# Recognizing a Mixed Helix-and-Strand Surface: An Antibody Fv Against a DUF2188 Domain-Containing Protein

The target is a DUF2188 domain-containing protein, and the sequence below may be only one domain of it. The binder is an antibody Fv, a heavy-chain and a light-chain variable domain, each numbered sequentially. Both the structures and the binding effects described here were computed, not measured.

Target sequence: MSESTVRCWLVKREFGDRNIVTIVYATPDGTQYQRRERSSTALQTGSPVTAAADIPESDLEAVSDDEIRERYATEATRTANQYDPDEPI

Starting design: VH: EVKLEESGGGLVQPGGSMKLSCAASGFTFKNYVMNWVRQSPEKGLEWVAEISTGMLGPAIYYAESVKERFTILRDDSKSSVYLQMNSLRAEDTGIYYCSRLKVVVSKGNSLLLDVWGAGTTVTVSS VL: DIQMTQSPTSLSASVGETVTITCRTSENIDLEVTWYQQKQGKSPQVLVYNAKFLLDGVPSRFSGSGSGTQYSLKINSLQPEDFGTYYCQHYHKNRMTFGGGTKLEIK

The site is largely helical. Target residues Glu67, Glu70, Arg71, Ala73, Thr74, Glu75, Thr77, Arg78, Thr79, Asn81 and Gln82 lie in helices. Beside them runs a strand, Leu10 to Arg13, and a loop adds Pro28 and Asp29. The surface is therefore rich in charge, with small apolar areas at Leu10, Val11 and Ala73.

In the starting model, heavy-chain Glu50 forms a salt bridge with target Arg78, and heavy-chain Lys102 forms one with target Glu70. Heavy-chain Met55 and Leu56 cover the strand, Val103 lies against Ala73 and Thr74, and Asn109 hydrogen-bonds to Thr77 and the backbone of Pro28. The light chain reaches Arg78, Asn81 and Gln82 through Tyr91, Lys93 and Asn94.

## Heavy-chain Asn31 to Asp and Tyr32 to Trp

The first step changed two neighbors in CDR-H1, heavy-chain Asn31 to Asp and Tyr32 to Trp. As a result of these edits, predicted affinity decreased, and the working design stayed as it was. Asn31 had hydrogen-bonded to target Arg71; Asp31 formed a salt bridge with it but also sat close to Glu67, a like charge. Tyr32 had hydrogen-bonded to target Glu70, whereas Trp32 only packed against it. The repulsion between Asp31 and Glu67 probably offset some of the new attraction, though the two edits cannot be separated.

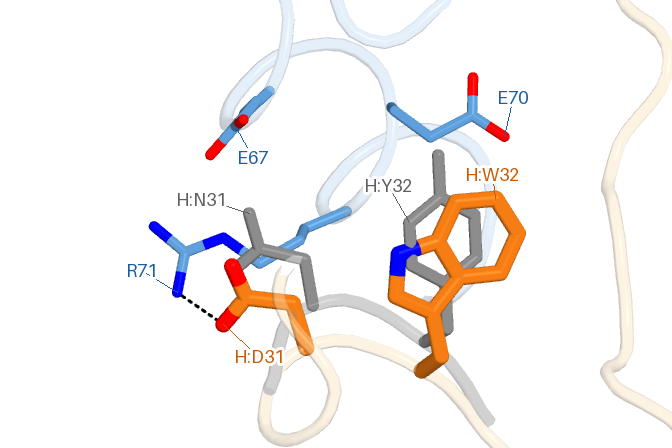
Heavy-chain Asn31 to Asp and Tyr32 to Trp near target Glu67, Glu70 and Arg71, with the old side chains gray, the new ones orange and the target's residues blue. Only one of the repeated predictions is pictured each time, with dashes for its possible hydrogen bonds; the description keeps to bonds found in a majority of the models.

## Heavy-chain Thr53 to Gln and Leu56 to Glu

The next step changed two CDR-H2 residues, heavy-chain Thr53 to Gln and Leu56 to Glu. The pair was predicted to be destabilizing for binding, and it was not kept. Thr53 had hydrogen-bonded to target Glu75; Gln53 made only slight contact with Arg71. Leu56 had covered target Leu10, Val11 and Lys12, but Glu56 lay against Arg13 and Phe15 instead. Neighboring Met55 also lost its packing on Arg71 and Tyr72. A charged side chain is likely a poor replacement for leucine beside Leu10 and Val11.

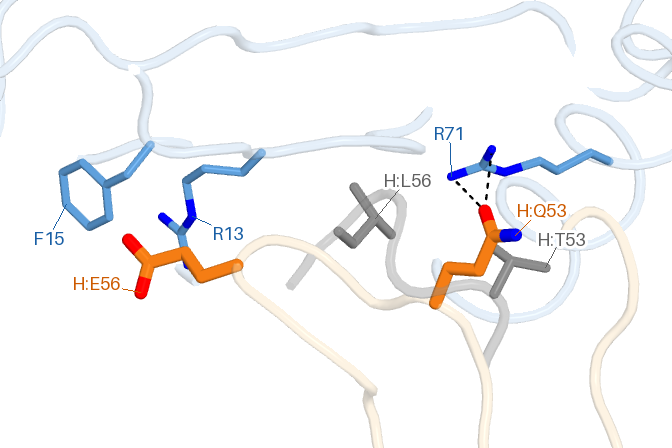
Heavy-chain Leu56 to Glu and Thr53 to Gln near target Arg13, Phe15 and Arg71, with the old binder laid onto the new pose.

## Heavy-chain Tyr32 to Pro and Asn109 to Phe

This step paired heavy-chain Tyr32 to Pro, in CDR-H1, with Asn109 to Phe, in CDR-H3. Together they were predicted to weaken binding to the target by a large margin, so the working design was unchanged. Tyr32 had bonded to target Glu70, and Asn109 to Thr77 and the backbone of Pro28. The model gave no placement of the variant reliable enough to read new contacts from. Phenylalanine's side chain cannot hydrogen-bond as asparagine's does, which may be part of the loss.

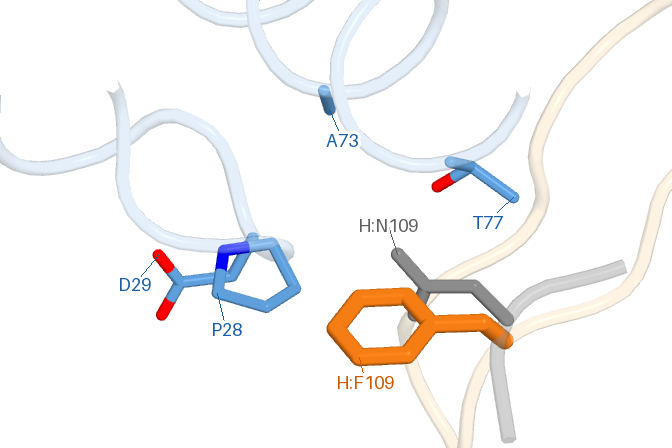
Heavy-chain Asn109 to Phe near target Pro28, Asp29, Ala73 and Thr77.

## Heavy-chain Tyr32 to His and Met55 to Trp

Here heavy-chain Tyr32 became His and heavy-chain Met55, in CDR-H2, became Trp. The variant probably binds more strongly, by prediction, and it became the working design. His32 lost the hydrogen bond to target Glu70 and kept only a light touch there. Trp55 kept the partners of Met55: packing on target Lys12, Arg71 and Tyr72, and a backbone-to-backbone hydrogen bond with Arg13. Heavy-chain Thr53 gained a hydrogen bond to Arg71. These contacts do not clearly explain the gain, and neither edit can claim it alone.

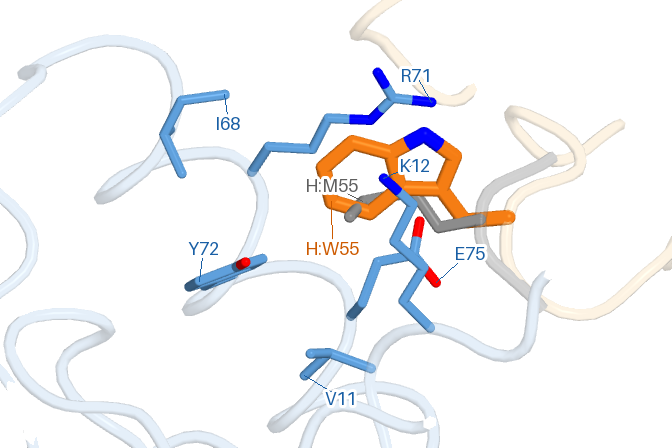
Heavy-chain Met55 to Trp near target Val11, Lys12, Ile68, Arg71, Tyr72 and Glu75.

## Heavy-chain Asn31 to Ser and light-chain Lys93 to Arg

This step combined heavy-chain Asn31 to Ser with light-chain Lys93 to Arg, in CDR-L3. When introduced into this binder, the pair was predicted to have about no effect on binding, and it was not carried forward. Ser31 kept both the hydrogen bond to target Arg71 and the packing on it. Arg93 kept the hydrogen bond from its backbone to Asn81, and its side chain added one to the backbone of Gln82 along with some packing. Both edits preserved the character of the original residue, small and polar or positively charged, which probably accounts for the even result.

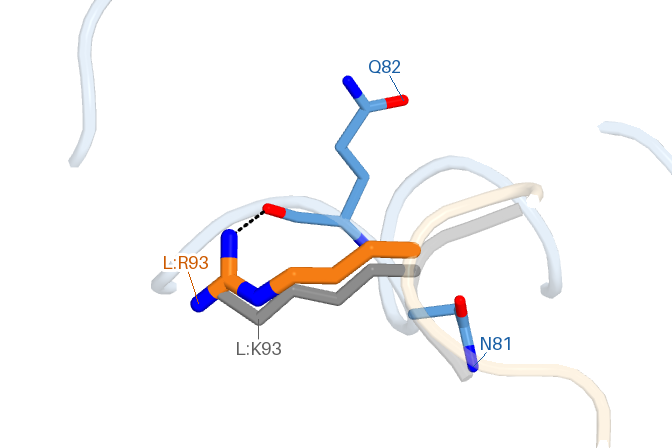
Light-chain Lys93 to Arg near target Asn81 and Gln82.

## Heavy-chain Ser52 to Val and light-chain Tyr91 to Arg

Heavy-chain Ser52, in CDR-H2, was changed to Val, and light-chain Tyr91, in CDR-L3, to Arg. Against the target, the variant was predicted to perform on par with the working design, which was retained. Val52 packed on target Arg78, where Ser52 had made slight contact. Arg91 came close to Arg78, a like charge, while its backbone hydrogen-bonded to Asn81. Elsewhere, light-chain Asn94 gained contacts with Arg78, but heavy-chain Thr53 lost its side-chain bonds to Arg71 and Glu75, and Val33 its packing on Arg78. Gains and losses seem roughly to have cancelled.

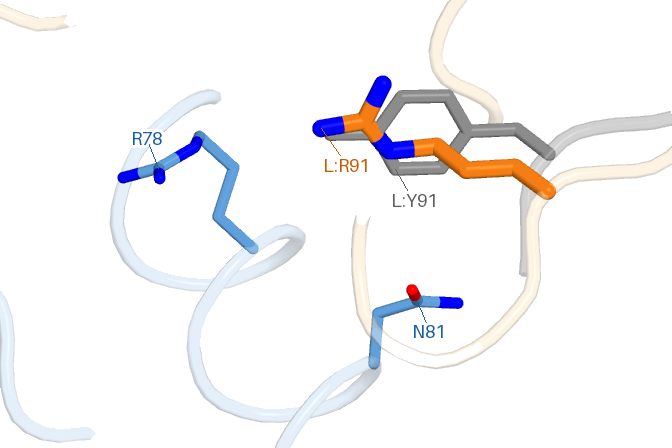
Light-chain Tyr91 to Arg near target Arg78 and Asn81.

## Heavy-chain Trp55 to Leu and Pro58 to Leu

Two CDR-H2 residues changed in this step, heavy-chain Trp55 to Leu and Pro58 to Leu. As a result, predicted affinity increased, and both edits were carried forward. Leu55 still packed on target Lys12 and Arg71, exchanged Tyr72 for Glu75, and kept the backbone-to-backbone hydrogen bond with Arg13. Position 58 had no steady contact with the target before or after. Heavy-chain Asn31 gained a hydrogen bond to Glu67, while Thr53 lost those to Arg71 and Glu75. Leucine keeps position 55 apolar, but the contacts do not show why the pair was favored.

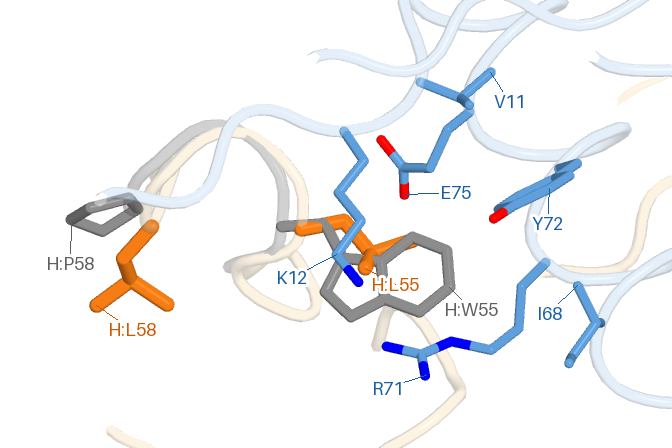
Heavy-chain Trp55 to Leu and Pro58 to Leu near target Val11, Lys12, Ile68, Arg71, Tyr72 and Glu75.

## Heavy-chain Leu56 to Val and Leu101 to Trp

This step shortened heavy-chain Leu56 to Val and enlarged Leu101, in CDR-H3, to Trp. The combined verdict was strongly destabilizing for binding, again a prediction, and the working design stood. Leu56 had packed on target Leu10, Val11 and Lys12, while Leu101 had made only light contact with Thr74 and Arg78. No trustworthy placement emerged for the variant, so its contacts are unknown. Valine is apolar but smaller, and may cover the strand less fully; the bulk of Trp101 could equally be at fault.

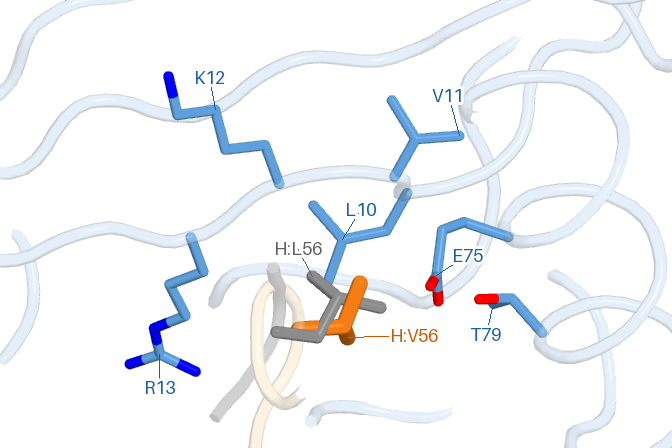
Heavy-chain Leu56 to Val near target Leu10, Val11, Lys12, Arg13, Glu75 and Thr79.

## Heavy-chain Leu56 to Ser and light-chain Asn94 to Pro

Heavy-chain Leu56 was now changed to Ser, together with light-chain Asn94 to Pro in CDR-L3. The two edits were predicted to weaken binding to the target, and neither was kept. Ser56 left target Leu10, Val11 and Lys12 and lay against Phe15. Pro94 lost the hydrogen bonds to Asn81 and Gln82, keeping a slight touch on Gln82. Nearby, heavy-chain Leu55 lost its backbone bond with Arg13 and its packing on Arg71 and Glu75, outweighing small gains by Val33 and Thr53. Serine, small and polar, probably offers too little apolar surface to the strand.

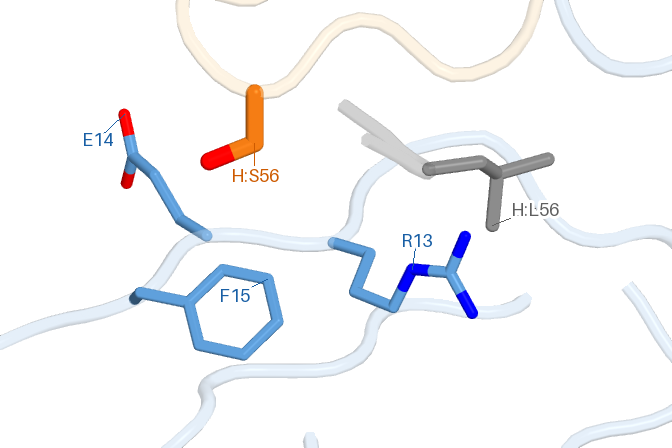
Heavy-chain Leu56 to Ser near target Arg13, Glu14 and Phe15, with the old binder laid onto the new pose.

## Heavy-chain Lys107 to His and light-chain Met96 to Trp

This step changed heavy-chain Lys107, in CDR-H3, to His and light-chain Met96, in CDR-L3, to Trp. The variant probably binds more strongly, according to the prediction, and it became the new working design. Neither position held a steady contact with the target before or after. The one listed change was that heavy-chain Lys102 now packed on target Glu70 as well as pairing with its charge. That is too little to explain the improvement, and the two edits were not tested apart.

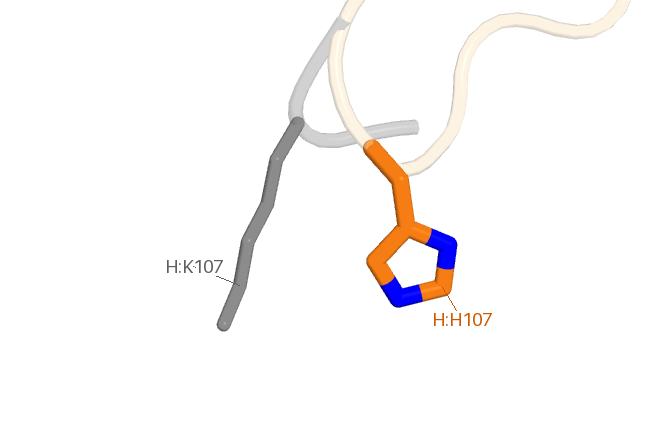
Heavy-chain Lys107 to His, with no target residue close enough to be drawn.

## Heavy-chain Val103 to Lys and light-chain His92 to Met

Heavy-chain Val103, in CDR-H3, became Lys, and light-chain His92, in CDR-L3, became Met. When introduced into this binder, the pair was predicted to impair binding severely, and the working design was kept. Val103 had packed on target Ala73 and Thr74; His92 had only grazed Asn81. The variant's placement was too uncertain for its contacts to be read. A charged lysine is probably ill suited to the place where valine met Ala73, although the light-chain edit may have contributed.

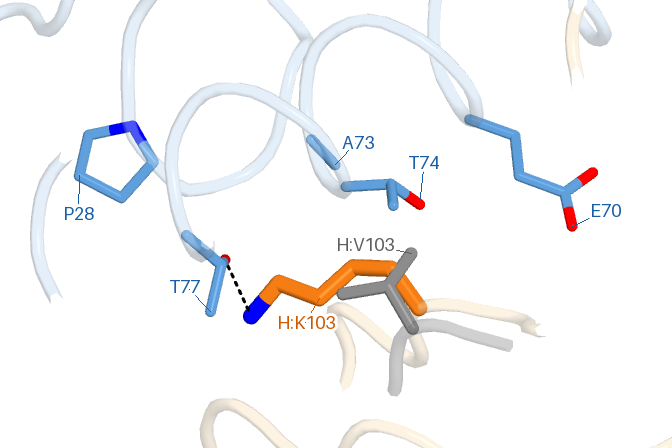
Heavy-chain Val103 to Lys near target Pro28, Glu70, Ala73, Thr74 and Thr77.

## Heavy-chain Val103 to Ala and light-chain Asn94 to Gly

The same heavy-chain position, Val103, was changed to Ala, alongside light-chain Asn94 to Gly. Against the target, this variant was predicted to perform far worse than the working design, and it was dropped. Ala103 still packed on target Ala73 and Thr74. Gly94 lost the hydrogen bond to Gln82, and heavy-chain Lys102 lost its packing on Glu70, while light-chain Tyr91 gained a hydrogen bond to Arg78. Both edits trimmed side chains that touched the target, which likely hurt, but the contacts alone hardly account for so large a drop.

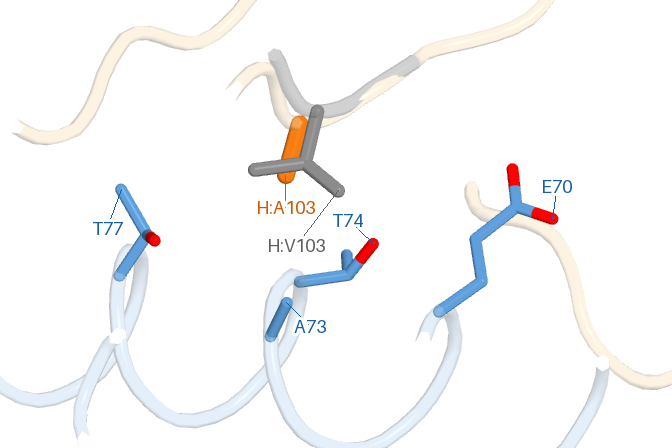
Heavy-chain Val103 to Ala near target Glu70, Ala73, Thr74 and Thr77.

## Heavy-chain Leu56 to Gly and Leu111 to Ser

Two leucines were reduced in this step, heavy-chain Leu56 to Gly and Leu111, in CDR-H3, to Ser. As a result, predicted affinity decreased greatly, and the working design did not change. Leu56 had covered target Leu10, Val11 and Lys12, and Leu111 had packed on Thr77 and Arg78. The model could not place the variant dependably. Both edits removed apolar surface from the interface, a likely reason for the loss, though their shares are unknown.

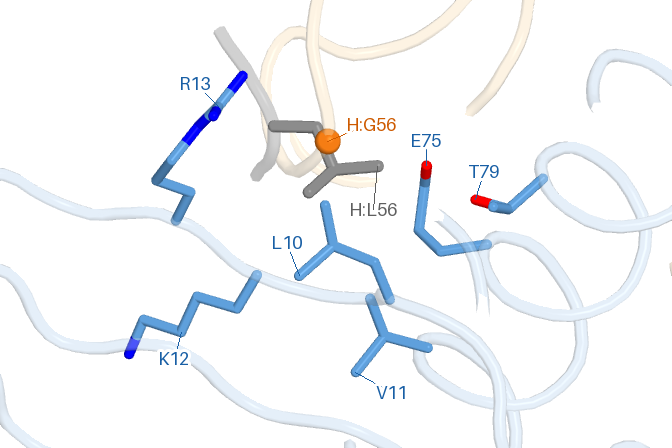
Heavy-chain Leu56 to Gly near target Leu10, Val11, Lys12, Arg13, Glu75 and Thr79.

## Heavy-chain Ser110 to Ala and light-chain Val33 to Leu

This step changed heavy-chain Ser110, in CDR-H3, to Ala and light-chain Val33, in CDR-L1, to Leu. The pair was predicted to be neutral for binding, or nearly so, and the working design was retained. Neither residue had a steady contact with the target, and neither replacement made one. With modest changes in size away from the target, a flat result is unsurprising.

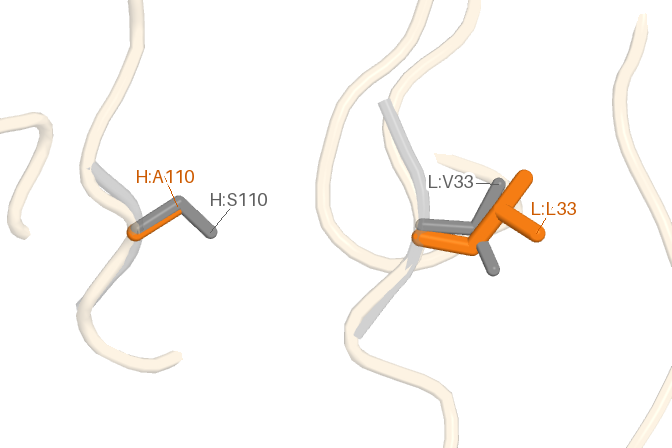
Heavy-chain Ser110 to Ala and light-chain Val33 to Leu, with no target residue close enough to be drawn.

## Heavy-chain Leu55 to Ile and Asn109 to Leu

Heavy-chain Leu55 was changed to Ile and heavy-chain Asn109 to Leu. These edits were predicted to weaken binding to the target by a wide margin, and they were not adopted. Leu55 had packed on target Lys12, Arg71 and Glu75, and Asn109 had hydrogen-bonded to Thr77 and the backbone of Pro28. No dependable placement was found for the variant. Isoleucine is as apolar as leucine, so the loss of asparagine's hydrogen-bonding side chain may matter more here, but that was not isolated.

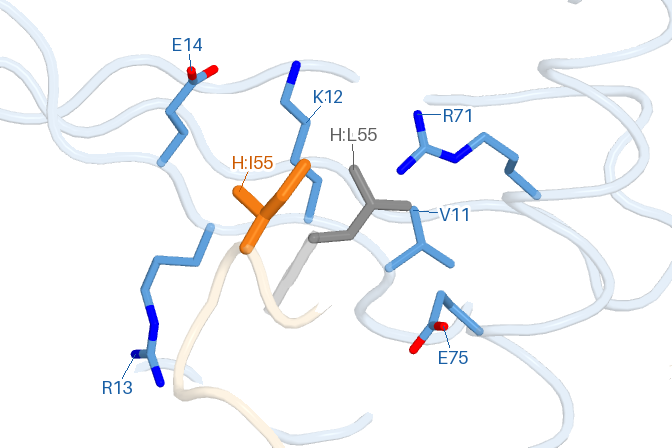
Heavy-chain Leu55 to Ile near target Val11, Lys12, Arg13, Glu14, Arg71 and Glu75, with the variant laid onto the earlier design's pose.

## Heavy-chain Val33 to Leu and Leu55 to Asp

This step changed heavy-chain Val33, in CDR-H1, to Leu and Leu55 to Asp. The variant probably binds much less strongly, as modelled, and the working design remained. Leu33 still packed on target Arg78. Asp55 gained a salt bridge with Arg71 but lost the packing on Lys12 and Glu75 and the backbone bond with Arg13. Heavy-chain Tyr61 also lost a hydrogen bond to Gln82, while light-chain Asn94 gained one to Arg78. The single new charge pair probably did not repay the lost apolar cover.

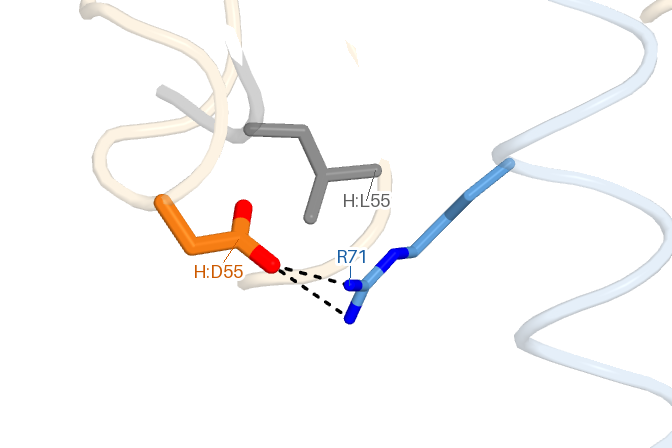
Heavy-chain Leu55 to Asp near target Arg71, with the old binder laid onto the new pose.

## Heavy-chain Leu101 to Tyr and Val103 to Tyr

Two CDR-H3 residues became aromatic, heavy-chain Leu101 to Tyr and Val103 to Tyr. When introduced into this binder, they were predicted to impair binding greatly, and the working design was unchanged. Leu101 had lightly touched target Thr74, and Val103 had packed on Ala73 and Thr74. The variant had no reliably modelled position. Two much larger side chains may simply not fit where leucine and valine had been, but which one mattered more is unknown.

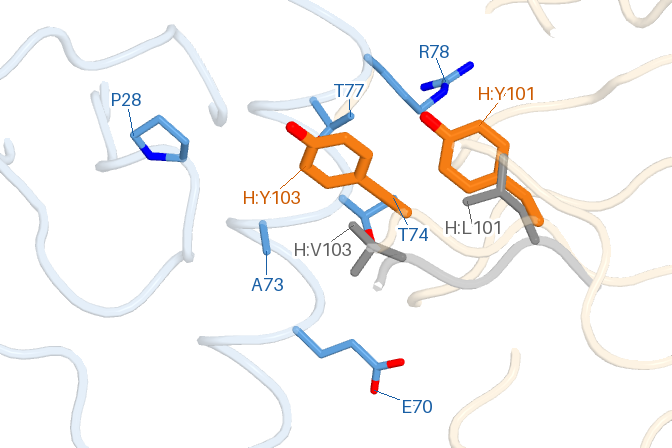
Heavy-chain Val103 to Tyr and Leu101 to Tyr near target Pro28, Glu70, Ala73, Thr74, Thr77 and Arg78, with the variant laid onto the earlier design's pose.

## Heavy-chain Leu55 to Asn and Asn109 to Trp

This step changed heavy-chain Leu55 to Asn and Asn109 to Trp. Against the target, the variant was predicted to perform far worse than the working design, and it was set aside. The binder settled in a different pose. Asn55 hydrogen-bonded to target Asn81, and Trp109 packed on Leu10, Val11, Lys12 and Glu75, with hydrogen bonds to Thr79 and the backbone of Leu10. The former contacts of Asn109 with Pro28 and Thr77 were gone. Large, aromatic Trp109 probably favored the apolar strand over its old place, though Asn55 may also have helped shift the pose.

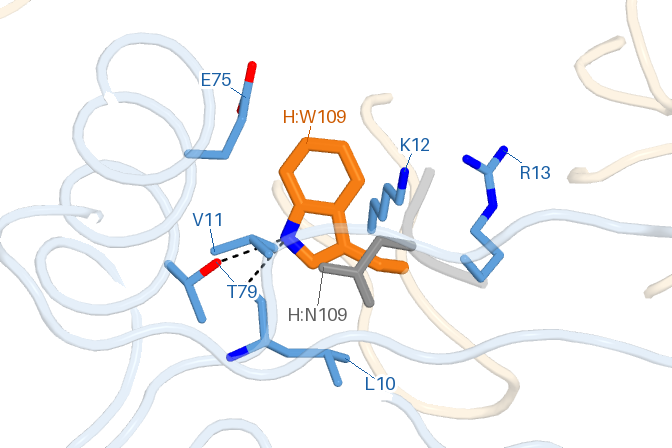
Heavy-chain Asn109 to Trp near target Leu10, Val11, Lys12, Arg13, Glu75 and Thr79, with the old binder laid onto the new pose.

## The final design

The best design overall was the one reached with heavy-chain Lys107 to His and light-chain Met96 to Trp. It also carries heavy-chain Tyr32 to His, Met55 to Leu and Pro58 to Leu. It was predicted to bind far better than the starting design, and its interface was modelled with confidence.

Final design: VH: EVKLEESGGGLVQPGGSMKLSCAASGFTFKNHVMNWVRQSPEKGLEWVAEISTGLLGLAIYYAESVKERFTILRDDSKSSVYLQMNSLRAEDTGIYYCSRLKVVVSHGNSLLLDVWGAGTTVTVSS VL: DIQMTQSPTSLSASVGETVTITCRTSENIDLEVTWYQQKQGKSPQVLVYNAKFLLDGVPSRFSGSGSGTQYSLKINSLQPEDFGTYYCQHYHKNRWTFGGGTKLEIK

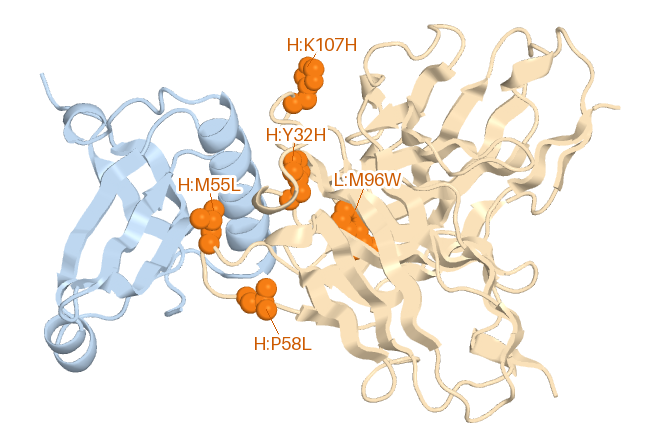
The whole final complex, with the target pale blue, the binder pale orange and the side chains that differ from the start shown as orange spheres.

## What this target wants from a binder

The predictions favor a heavy chain that covers the strand with apolar side chains. Position 56 was best left as leucine: Val, Ser, Gly and Glu all came with losses, each alongside another edit. At position 55, Trp and then Leu appeared in improved designs, while Asp and Asn appeared in much weaker ones. Ile did too, so being apolar may not be enough.

In CDR-H3, the predictions favor valine at 103, against Ala73 and Thr74; Lys, Ala and Tyr all accompanied large losses. They also favor asparagine at 109, whose side chain bonds to Thr77 and the backbone of Pro28, over Phe, Leu or Trp. Large aromatics at 101 are best avoided, with the same caution about paired edits.

The charges on the helices call for matching partners. Heavy-chain Glu50 with Arg78 and Lys102 with Glu70 persisted into the final model, though neither was tested by mutation. At position 31, a small, uncharged polar residue suited the space between Glu67 and Arg71, and Asp looked less suitable. Position 32 is less clear, since His appeared in an improved design despite losing a hydrogen bond.

On the light chain, Asn94 bonds to Gln82 and is probably worth keeping, as both Pro and Gly came with losses. Position 93 accepted either Lys or Arg. Finally, some predicted gains arrived with edits that never touched the target, at heavy-chain 58 and 107 and light-chain 96, so contacts alone do not tell the whole story.